Editing a nanobody against a bacterial glycosyl transferase

The target is a glycosyl transferase from Pseudomonadota, possibly a single domain of it: MVEGEHSAQDRGPAPYRPCIVIPFYRHEGAIAGTVERLKPFGLNCWIVDDGSGEPSREVLHQIATREAHWVRLSSHARNRGKGEAVMTGLREAHAAGFTHAVQIDADGQHDASDLPRLLSVSRAQPQALVTGIPVYDESVPRARLYGRYLTHVLVWVQTLSLQIRDSMCGFRVYPVDTALAVWDQGHVGRRMEFDTEIMVRMFWRGVPVQSVPTRVTYPADGVSHFHMVRENLRLAWMHLRLLVGMCLRLPRLLWRRSA

The starting nanobody, numbered sequentially like the target: QVQLVESGGGLVQAGGSLRLSCAASGFTNDNYVVAWFRRAPGKEREFVAAINWRDGKAFYTDSVKGRFTISRDHAKNTVSLQMNSLRPEDTAVYYCAAAEIYTSKGSWVNYWGQGTRVTVSA

Computed backbone of the complex, before any changes:
């Protein structure tokens, strides 16, 4: 049964071939641990460096050298945003024949041991987008929790559905072809808003969204005041665009609820 | 266009040494990793050692640390694996492999040589 296989993930007509995509920007202190925790799962992995410069570039080169049998790098000449990094990885995964991609952030906040549960759900329903629902410990600031809940409500309005229980988790499994099709329409935000926007737009296209509880630990803090303001403005602009999109799709969304 | 040709395999007694060589051509830049893998009879191919072509940093699987040394020579376009204190369990076909660390066209491309047999007699 195994005769003639050359590598685990690319031999023959397999209907389900997952890989890992790690969007990376200046997390050189955490990435080695993330890679080590992912290694036991036996999946090919792309780290997409979103223009980090040094010392990140050297750290990534060392990791890719040590883990050359399963880890590859892709890079952007400059920072283009998390969405661009994820989608660069998905495009490379598609070109290499993978059908599904696990997105996991480079910062070590997600528990990699949750990956088999995400893959199990994805394998059972390959057309679905599978997303983590964060289960936070007591380290998470209350303001972040309340802001997250506001986003949940806005997404429910924008989809006319309660199916998307959390749109902001960066630990998820994409059906690669569908995610690329949605991205190539050109409307998805390219930075921190990416996670929510790609999910809503995939939902609008009829993609089921399946949720899996995942463990997340947030450090006390690392985001500058400047970046927080700028990111909130991007999120607000995204939600405005999604509300307009919802209105344009209203008959179809109402049909989907009744069907 | 990357081509890899292994040489230096053969028969050796346990405790002996061999030096494998991999002639590498067609590198378009210095962002390659060159690695040795081996396949013992009836087993899957396993990682042995890797070296970064640019800076010469090397990594080894635990079973060969202290016994095997990987090195590269830019002038000769070769990567060598010096195998000392050989054991019968080191018997395998050894393959030279290379990959560009950064993929720029969305394909996962690994280059492989034809393999060279190493037999370690008891």
């Amino acid at each position: 049964m195994v005769e003639g296989e050359h590598s685990a993930q690319d031999r023959g007509p397999a209907p389900y071939r997952p890989c890992i995509v790690i969007p990376f920007y200046r997390h050189e202190g955490a990435i080695a641990g993330t890679v080590e925790r992912l290694k036991p799962f036996g999946l090919n992995c792309w780290i997409v460096d979103d223009g980090s410069g040094e010392p990140s570039r050297e750290v990534l080169h060392q990791i890719a050298t040590r883990e050359a049998h399963w880890v590859r790098l892709s890079s952007h000449a400059r920072n283009r945003g998390k969405g661009e990094a994820v989608m660069t990885g998905l495009r490379e995964a598609h070109a290499a024949g993978f059908t599904h991609a696990v997105q996991i952030d480079a910062d070590g906040q997600h528990d990699a041991s949750d990956l088999p549960r995400l893959l199990s759900v994805s394998r059972a329903q390959p057309q679905a987008l599978v997303t983590g629902i964060p289960v936070y410990d007591e380290s998470v600031p209350r303001a972040r929790l309340y802001g997250r809940y506001l986003t949940h409500v806005l997404v429910w309005v924008q989809t006319l559905s309660l199916q998307i229980r959390d749109s902001m988790c960066g630990f998820r499994v994409y059906p690669v072809d569908t995610a690329l099709a949605v991205w190539d329409q050109g409307h998805v935000g390219r930075r921190m808003e990416f996670d929510t926007e790609i999910m809503v737009r995939m939902f609008w296209r009829g993609v089921p969204v399946q949720s899996v509880p995942t463990r997340v630990t947030y450090p006390a803090d690392g985001v500058s005041h400047f970046h927080m303001v700028r990111e909130n403005l991007r999120l607000a602009w995204m939600h405005l665009r999604l509300l307009v999109g919802m209105c344009l799709r209203l008959p179809r969304l109402l049909w989907r609820r009744s069907a | 266009q990357v081509q890899l040709v292994e040489s230096g395999g053969g028969l050796v007694q346990a405790g002996g040494s061999l030096r494998l060589s991999c002639a590498a051509s067609g590198f378009t830049n210095d962002n390659y990793v060159v690695a040795w893998f081996r396949r013992a009879p009836g087993k899957e191919r396993e990682f042995v050692a890797a070296i970064n072509w640019r800076d010469g940093k090397a990594f080894y699987t635990d079973s060969v640390k202290g016994r095997f040394t990987i090195s590269r020579d830019h002038a000769k376009n070769t990567v060598s694996l010096q195998m000392n204190s050989l054991r019968p369990e080191d018997t395998a076909v050894y393959y030279c492999a290379a990959a560009e660390i950064y993929t720029s066209k969305g394909s996962w491309v690994n280059y492989w040589g034809q393999g060279t047999r190493v037999t370690v007699s008891a």

Every structure and binding outcome here is computed, not measured.

The first candidate is R54H/W108Y. Binder R54, in CDR2, has no stable contact, while W108, in CDR3, rests against target N44, C45, W46, W70, V71 and R72. Would the pair strengthen the binder's predicted grip?

Prediction: No, it weakens the grip, and no reliable pose emerges. Tyrosine may be too small to cover the tryptophan's patch, though the two edits cannot be separated.

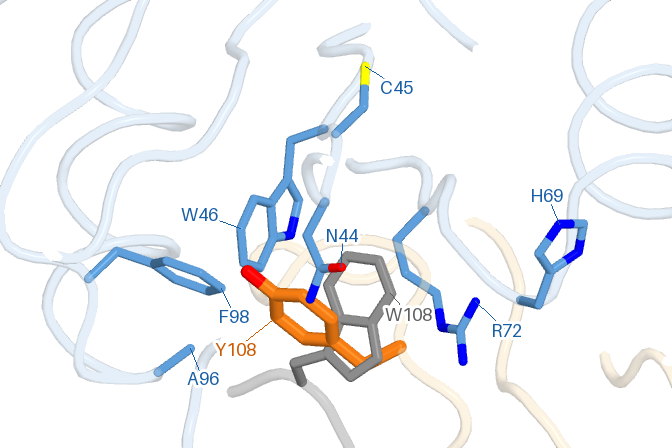
W108Y near target W46, R72 and F98, with the old side chain gray, the new one orange and target residues blue. The close-ups each come from a single predicted structure, whose polar contacts are dashed; the text goes by what most predictions agree on, which may be fewer bonds.

Binder T103 hydrogen-bonds to target W46 and E92, leans on R72 and pairs backbones with L73. Binder G106 grazes target E92, A95 and A96. Does T103H/G106Y give better modelled affinity than the incumbent, still the starting design?

Prediction: No, poorer affinity, with an uncertain pose. Two bulky rings may crowd the space between the target's strands and helix.

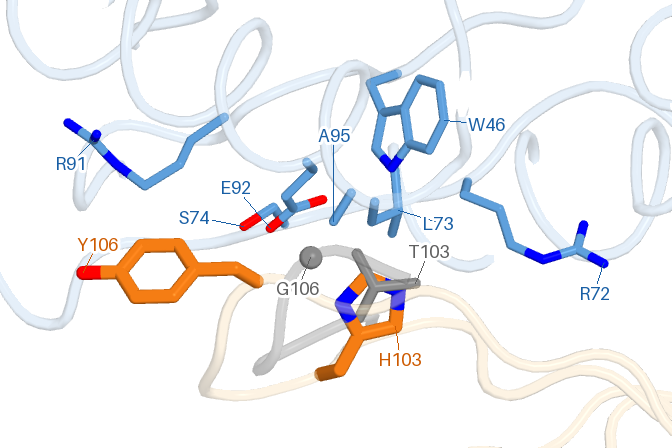
T103H/G106Y laid onto the earlier pose, near target W46, R72 and E92.

R54S/W108L changes the binder's noncontacting arginine and its broadly packed tryptophan. Would this candidate be preferred over the incumbent for engaging the target?

Prediction: No, the incumbent is expected to bind better. The candidate cannot be placed with confidence. Leucine is hydrophobic too, so the site may need the size and flatness of an indole ring.

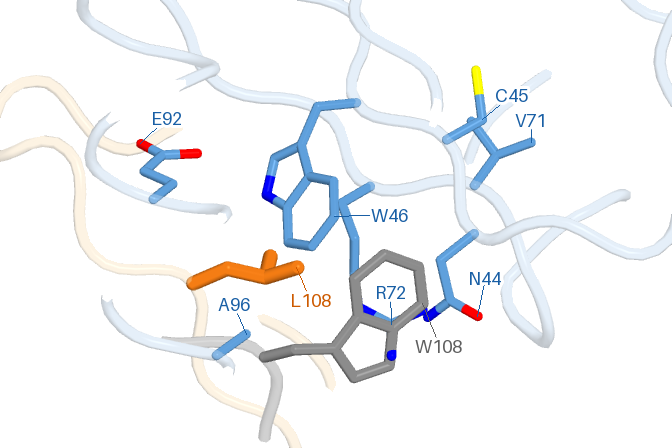
W108L beside target W46, V71 and R72.

T103G/G106P edits the binder threonine beside target W46 and the glycine skimming target A95. True or false: relative to the incumbent, it would favor predicted binding.

Prediction: False; it would disfavor binding, and the pose is unresolved. Loosening the backbone at one position and constraining it at another could reshape CDR3.

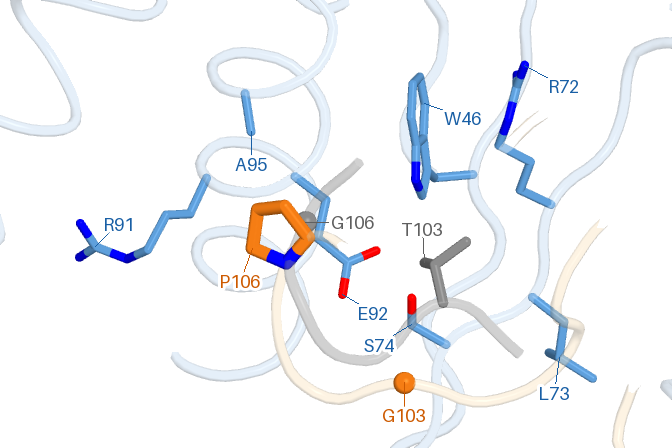
T103G/G106P near target W46, L73 and E92.

Binder G106 lies lightly against the target helix, and its neighbor S107 has no lasting contact. Would G106K/S107L tighten the modelled grip?

Prediction: No, it loosens it, leaving no dependable pose. Tyrosine, proline and lysine at 106 all appear in losing candidates, which suggests glycine suits this spot, although each comes with a second edit.

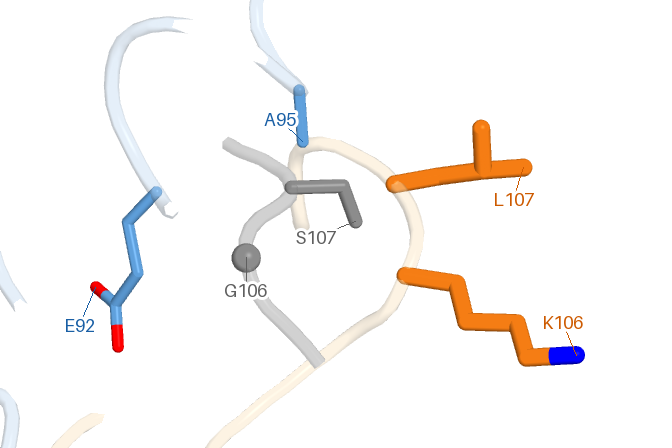
G106K/S107L laid onto the earlier pose, near target E92 and A95.

Binder N52, in CDR2, brushes target H61, while binder W108 spans the strands carrying target W46 and R72. Does N52L/W108D improve computed affinity?

Prediction: No, affinity is poorer, and no clear pose forms. A short, charged aspartate probably replaces the ring's packing badly, though N52L may contribute.

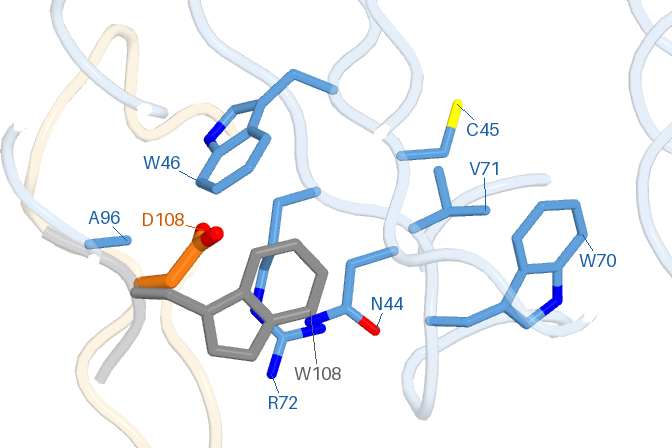
W108D laid onto the earlier pose, near target W46, W70 and R72.

F59Q/W108T replaces that same tryptophan and binder F59, which sits in CDR2 against target T65. Would it be preferred over the incumbent?

Prediction: No, the incumbent is expected to bind better. The candidate's placement is uncertain, but trading two aromatic rings for smaller polar groups plausibly costs packing.

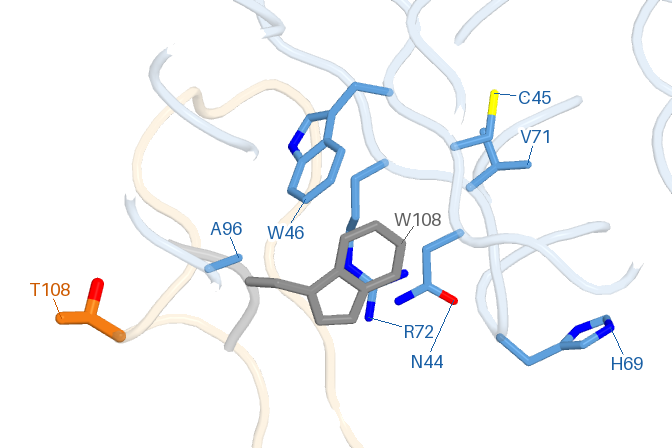
W108T laid onto the earlier pose, near target W46, H69 and R72.

Binder D55, in CDR2, makes no consistent contact with the target. True or false: D55S alone would favor predicted binding.

Prediction: False; it would disfavor binding. No reliable pose emerges, and the contacts do not explain why.

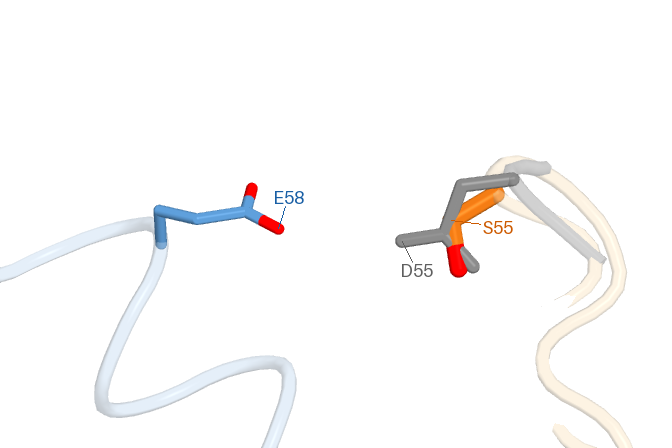
D55S laid onto the earlier pose, near target E58.

In CDR3, binder E100 only grazes target R72, and binder K105 just reaches target A95. Would E100P/K105G strengthen the modelled grip?

Prediction: Yes, by a large margin, and this candidate becomes the incumbent. P100 lies against target R72 and hydrogen-bonds to it through the backbone, while G105 makes a backbone hydrogen bond to target E92. Proline may hold the loop in a useful shape while glycine lets it turn close to the helix. Neither edit can take the credit alone.

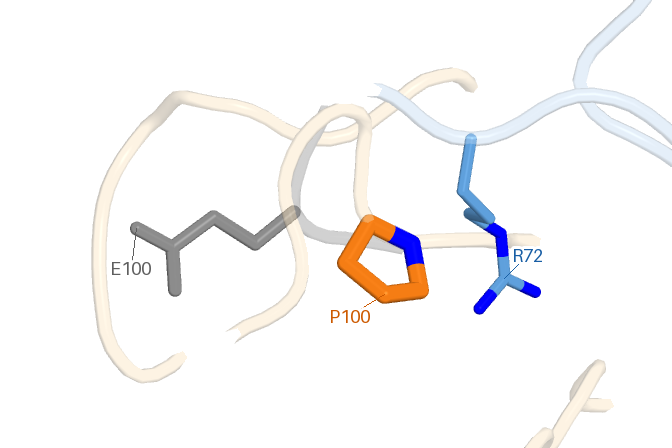
E100P beside target R72.

Binder T103 hydrogen-bonds to target W46, E92 and L73, and the backbone of binder V109 bonds to target R72. Does T103Q/V109D give better predicted affinity than the new incumbent?

Prediction: No, about equal affinity, so the incumbent stays. Q103 loses the hydrogen bonds to target W46 and E92, but packs against W46 and R72, bonds to R72 and keeps the L73 pairing. D109 retains its backbone bond. The gains and losses may simply cancel.

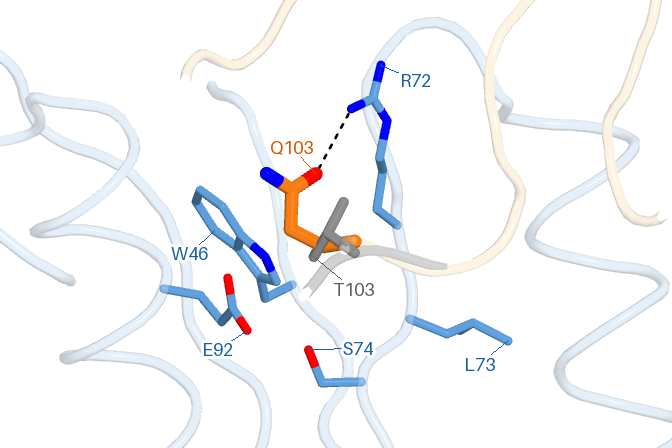
T103Q among target W46, R72, L73 and E92.

Binder G105 and V109 use their backbones to bond to target E92 and R72, respectively. Would G105E/V109K be preferred over the incumbent?

Prediction: No, the incumbent is expected to bind better. K109 keeps its bond, but E105 has no stable contact, and binder Y102 stops packing against target H61. Position 105 is the likelier cause, since glutamate restricts the turn and brings negative charge near target E92.

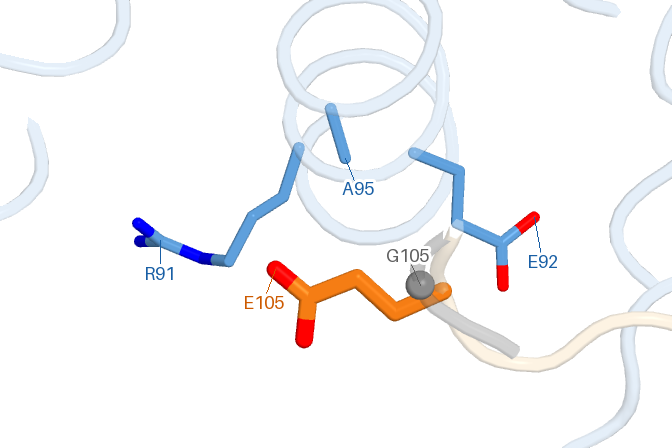
G105E near target R91, E92 and A95.

Binder D55 now brushes target H61, and binder S104, in CDR3, grazes target E92. True or false: relative to the incumbent, D55S/S104H would favor computed binding.

Prediction: True, and both edits carry forward. S55 has no lasting contact, and H104 still only grazes E92. Elsewhere, binder Y102 gains packing against target S74 and S75, and binder G106 gains a backbone bond to target E92. Binder F37 and A99 lose their packing with target H69 and A68, and binder K57 loses its salt bridge to target E58. The benefit may come from a shift in how the binder sits. Since D55S alone hurts the starting design, either S104H or the altered CDR3 background could account for the difference.

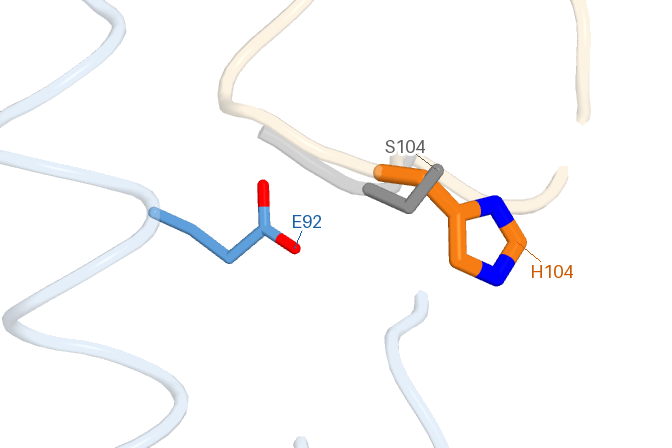
S104H beside target E92.

Binder V33, in CDR1, presses against target T65 and A68. Would V33A strengthen the predicted grip?

Prediction: Yes, it strengthens binding and becomes the incumbent. A33 keeps only the T65 contact, but binder F37, A50 and A99 now settle against target H69, T65 and A68, respectively. Binder G106 loses its bond to target E92. The smaller side chain probably lets the surrounding surface move closer to the target.

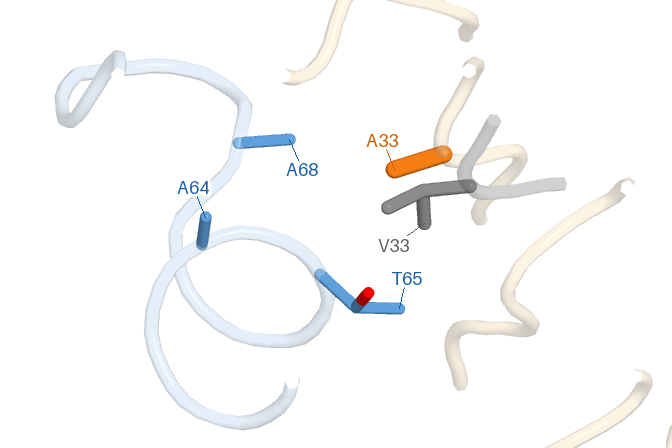
V33A near target A64, T65 and A68.

Binder I101, in CDR3, rests against target L73 and pairs with its backbone. Does I101L give better modelled affinity than the incumbent?

Prediction: No, about equal affinity, and the edit is not kept. L101 preserves the backbone pairing but packs against target H61 and A64 instead, while binder P100 loses its packing with target R72. One hydrophobic arrangement appears to substitute for the other.

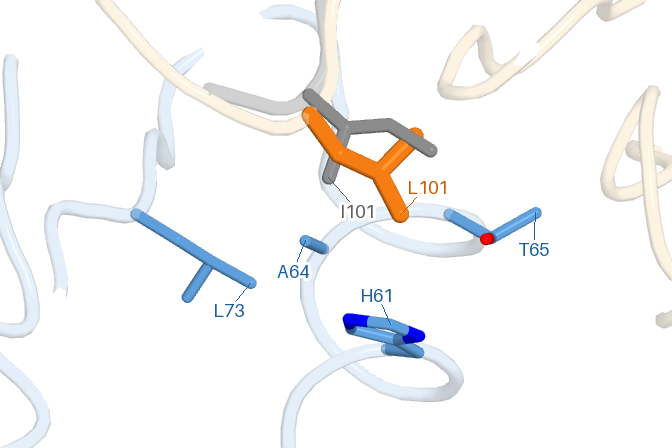
I101L among target H61, A64 and L73.

Binder I101 pairs with target L73, and its neighbor Y102 hydrogen-bonds to target H61 while lying against H61, L73 and S74. Would I101H/Y102Q be preferred over the incumbent?

Prediction: No, the incumbent is expected to bind far better. The candidate has no trustworthy pose. More polar side chains probably strip away the packing around the backbone pairing, though either edit could dominate.

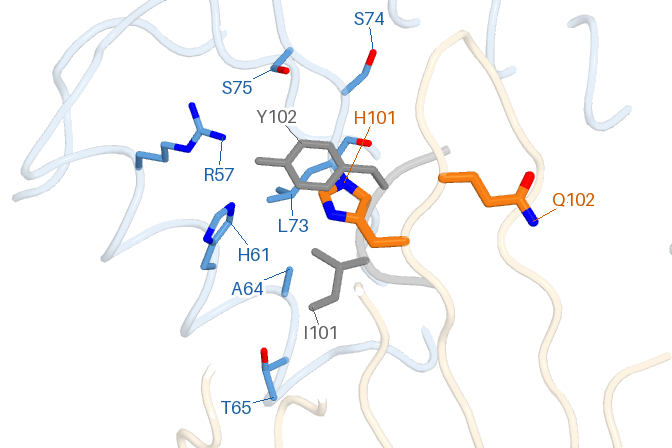
I101H/Y102Q laid onto the earlier pose, near target H61, L73 and S74.

The best design overall carries V33A/D55S/E100P/S104H/K105G. Its interface is modelled with confidence, and it is predicted to bind far better than the start.

Its sequence: QVQLVESGGGLVQAGGSLRLSCAASGFTNDNYAVAWFRRAPGKEREFVAAINWRSGKAFYTDSVKGRFTISRDHAKNTVSLQMNSLRPEDTAVYYCAAAPIYTHGGSWVNYWGQGTRVTVSA

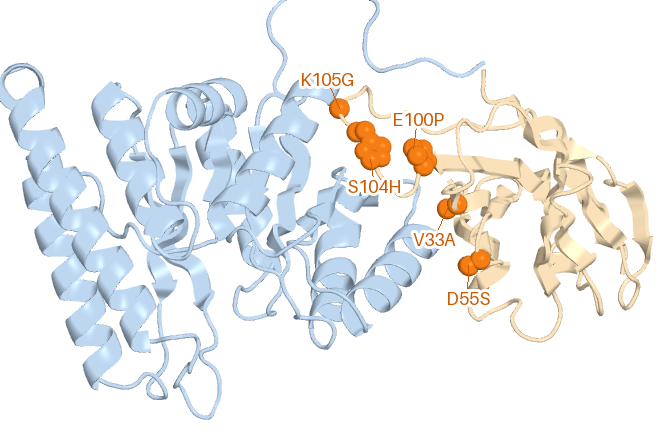
The final complex, with the target pale blue, the binder pale orange and side chains that differ from the start as orange spheres.

The predictions favor a binder that lays CDR3 along the target strand around R72 and L73. Binder positions 101 and 103 pair backbones with target L73, while binder P100, V109 and N110 hydrogen-bond to target R72. Within that loop, 101 suits a hydrophobic isoleucine or leucine, 102 an aromatic tyrosine, and 108 a broad tryptophan. Proline at 100 and glycine at 105 are favored together, and glutamine at 103 with aspartate at 109 is tolerated.

A second patch covers target T65, A68 and H69. Here the predictions favor a small alanine at binder position 33, supported by packing from F37, A50, F59 and A99 and a hydrogen bond from N52.

The predictions argue against shrinking binder W108, replacing the glycines at 105 and 106, or making 101 and 102 more polar together. Each of those cautions rests on paired edits, so the cost of any one edit remains an inference.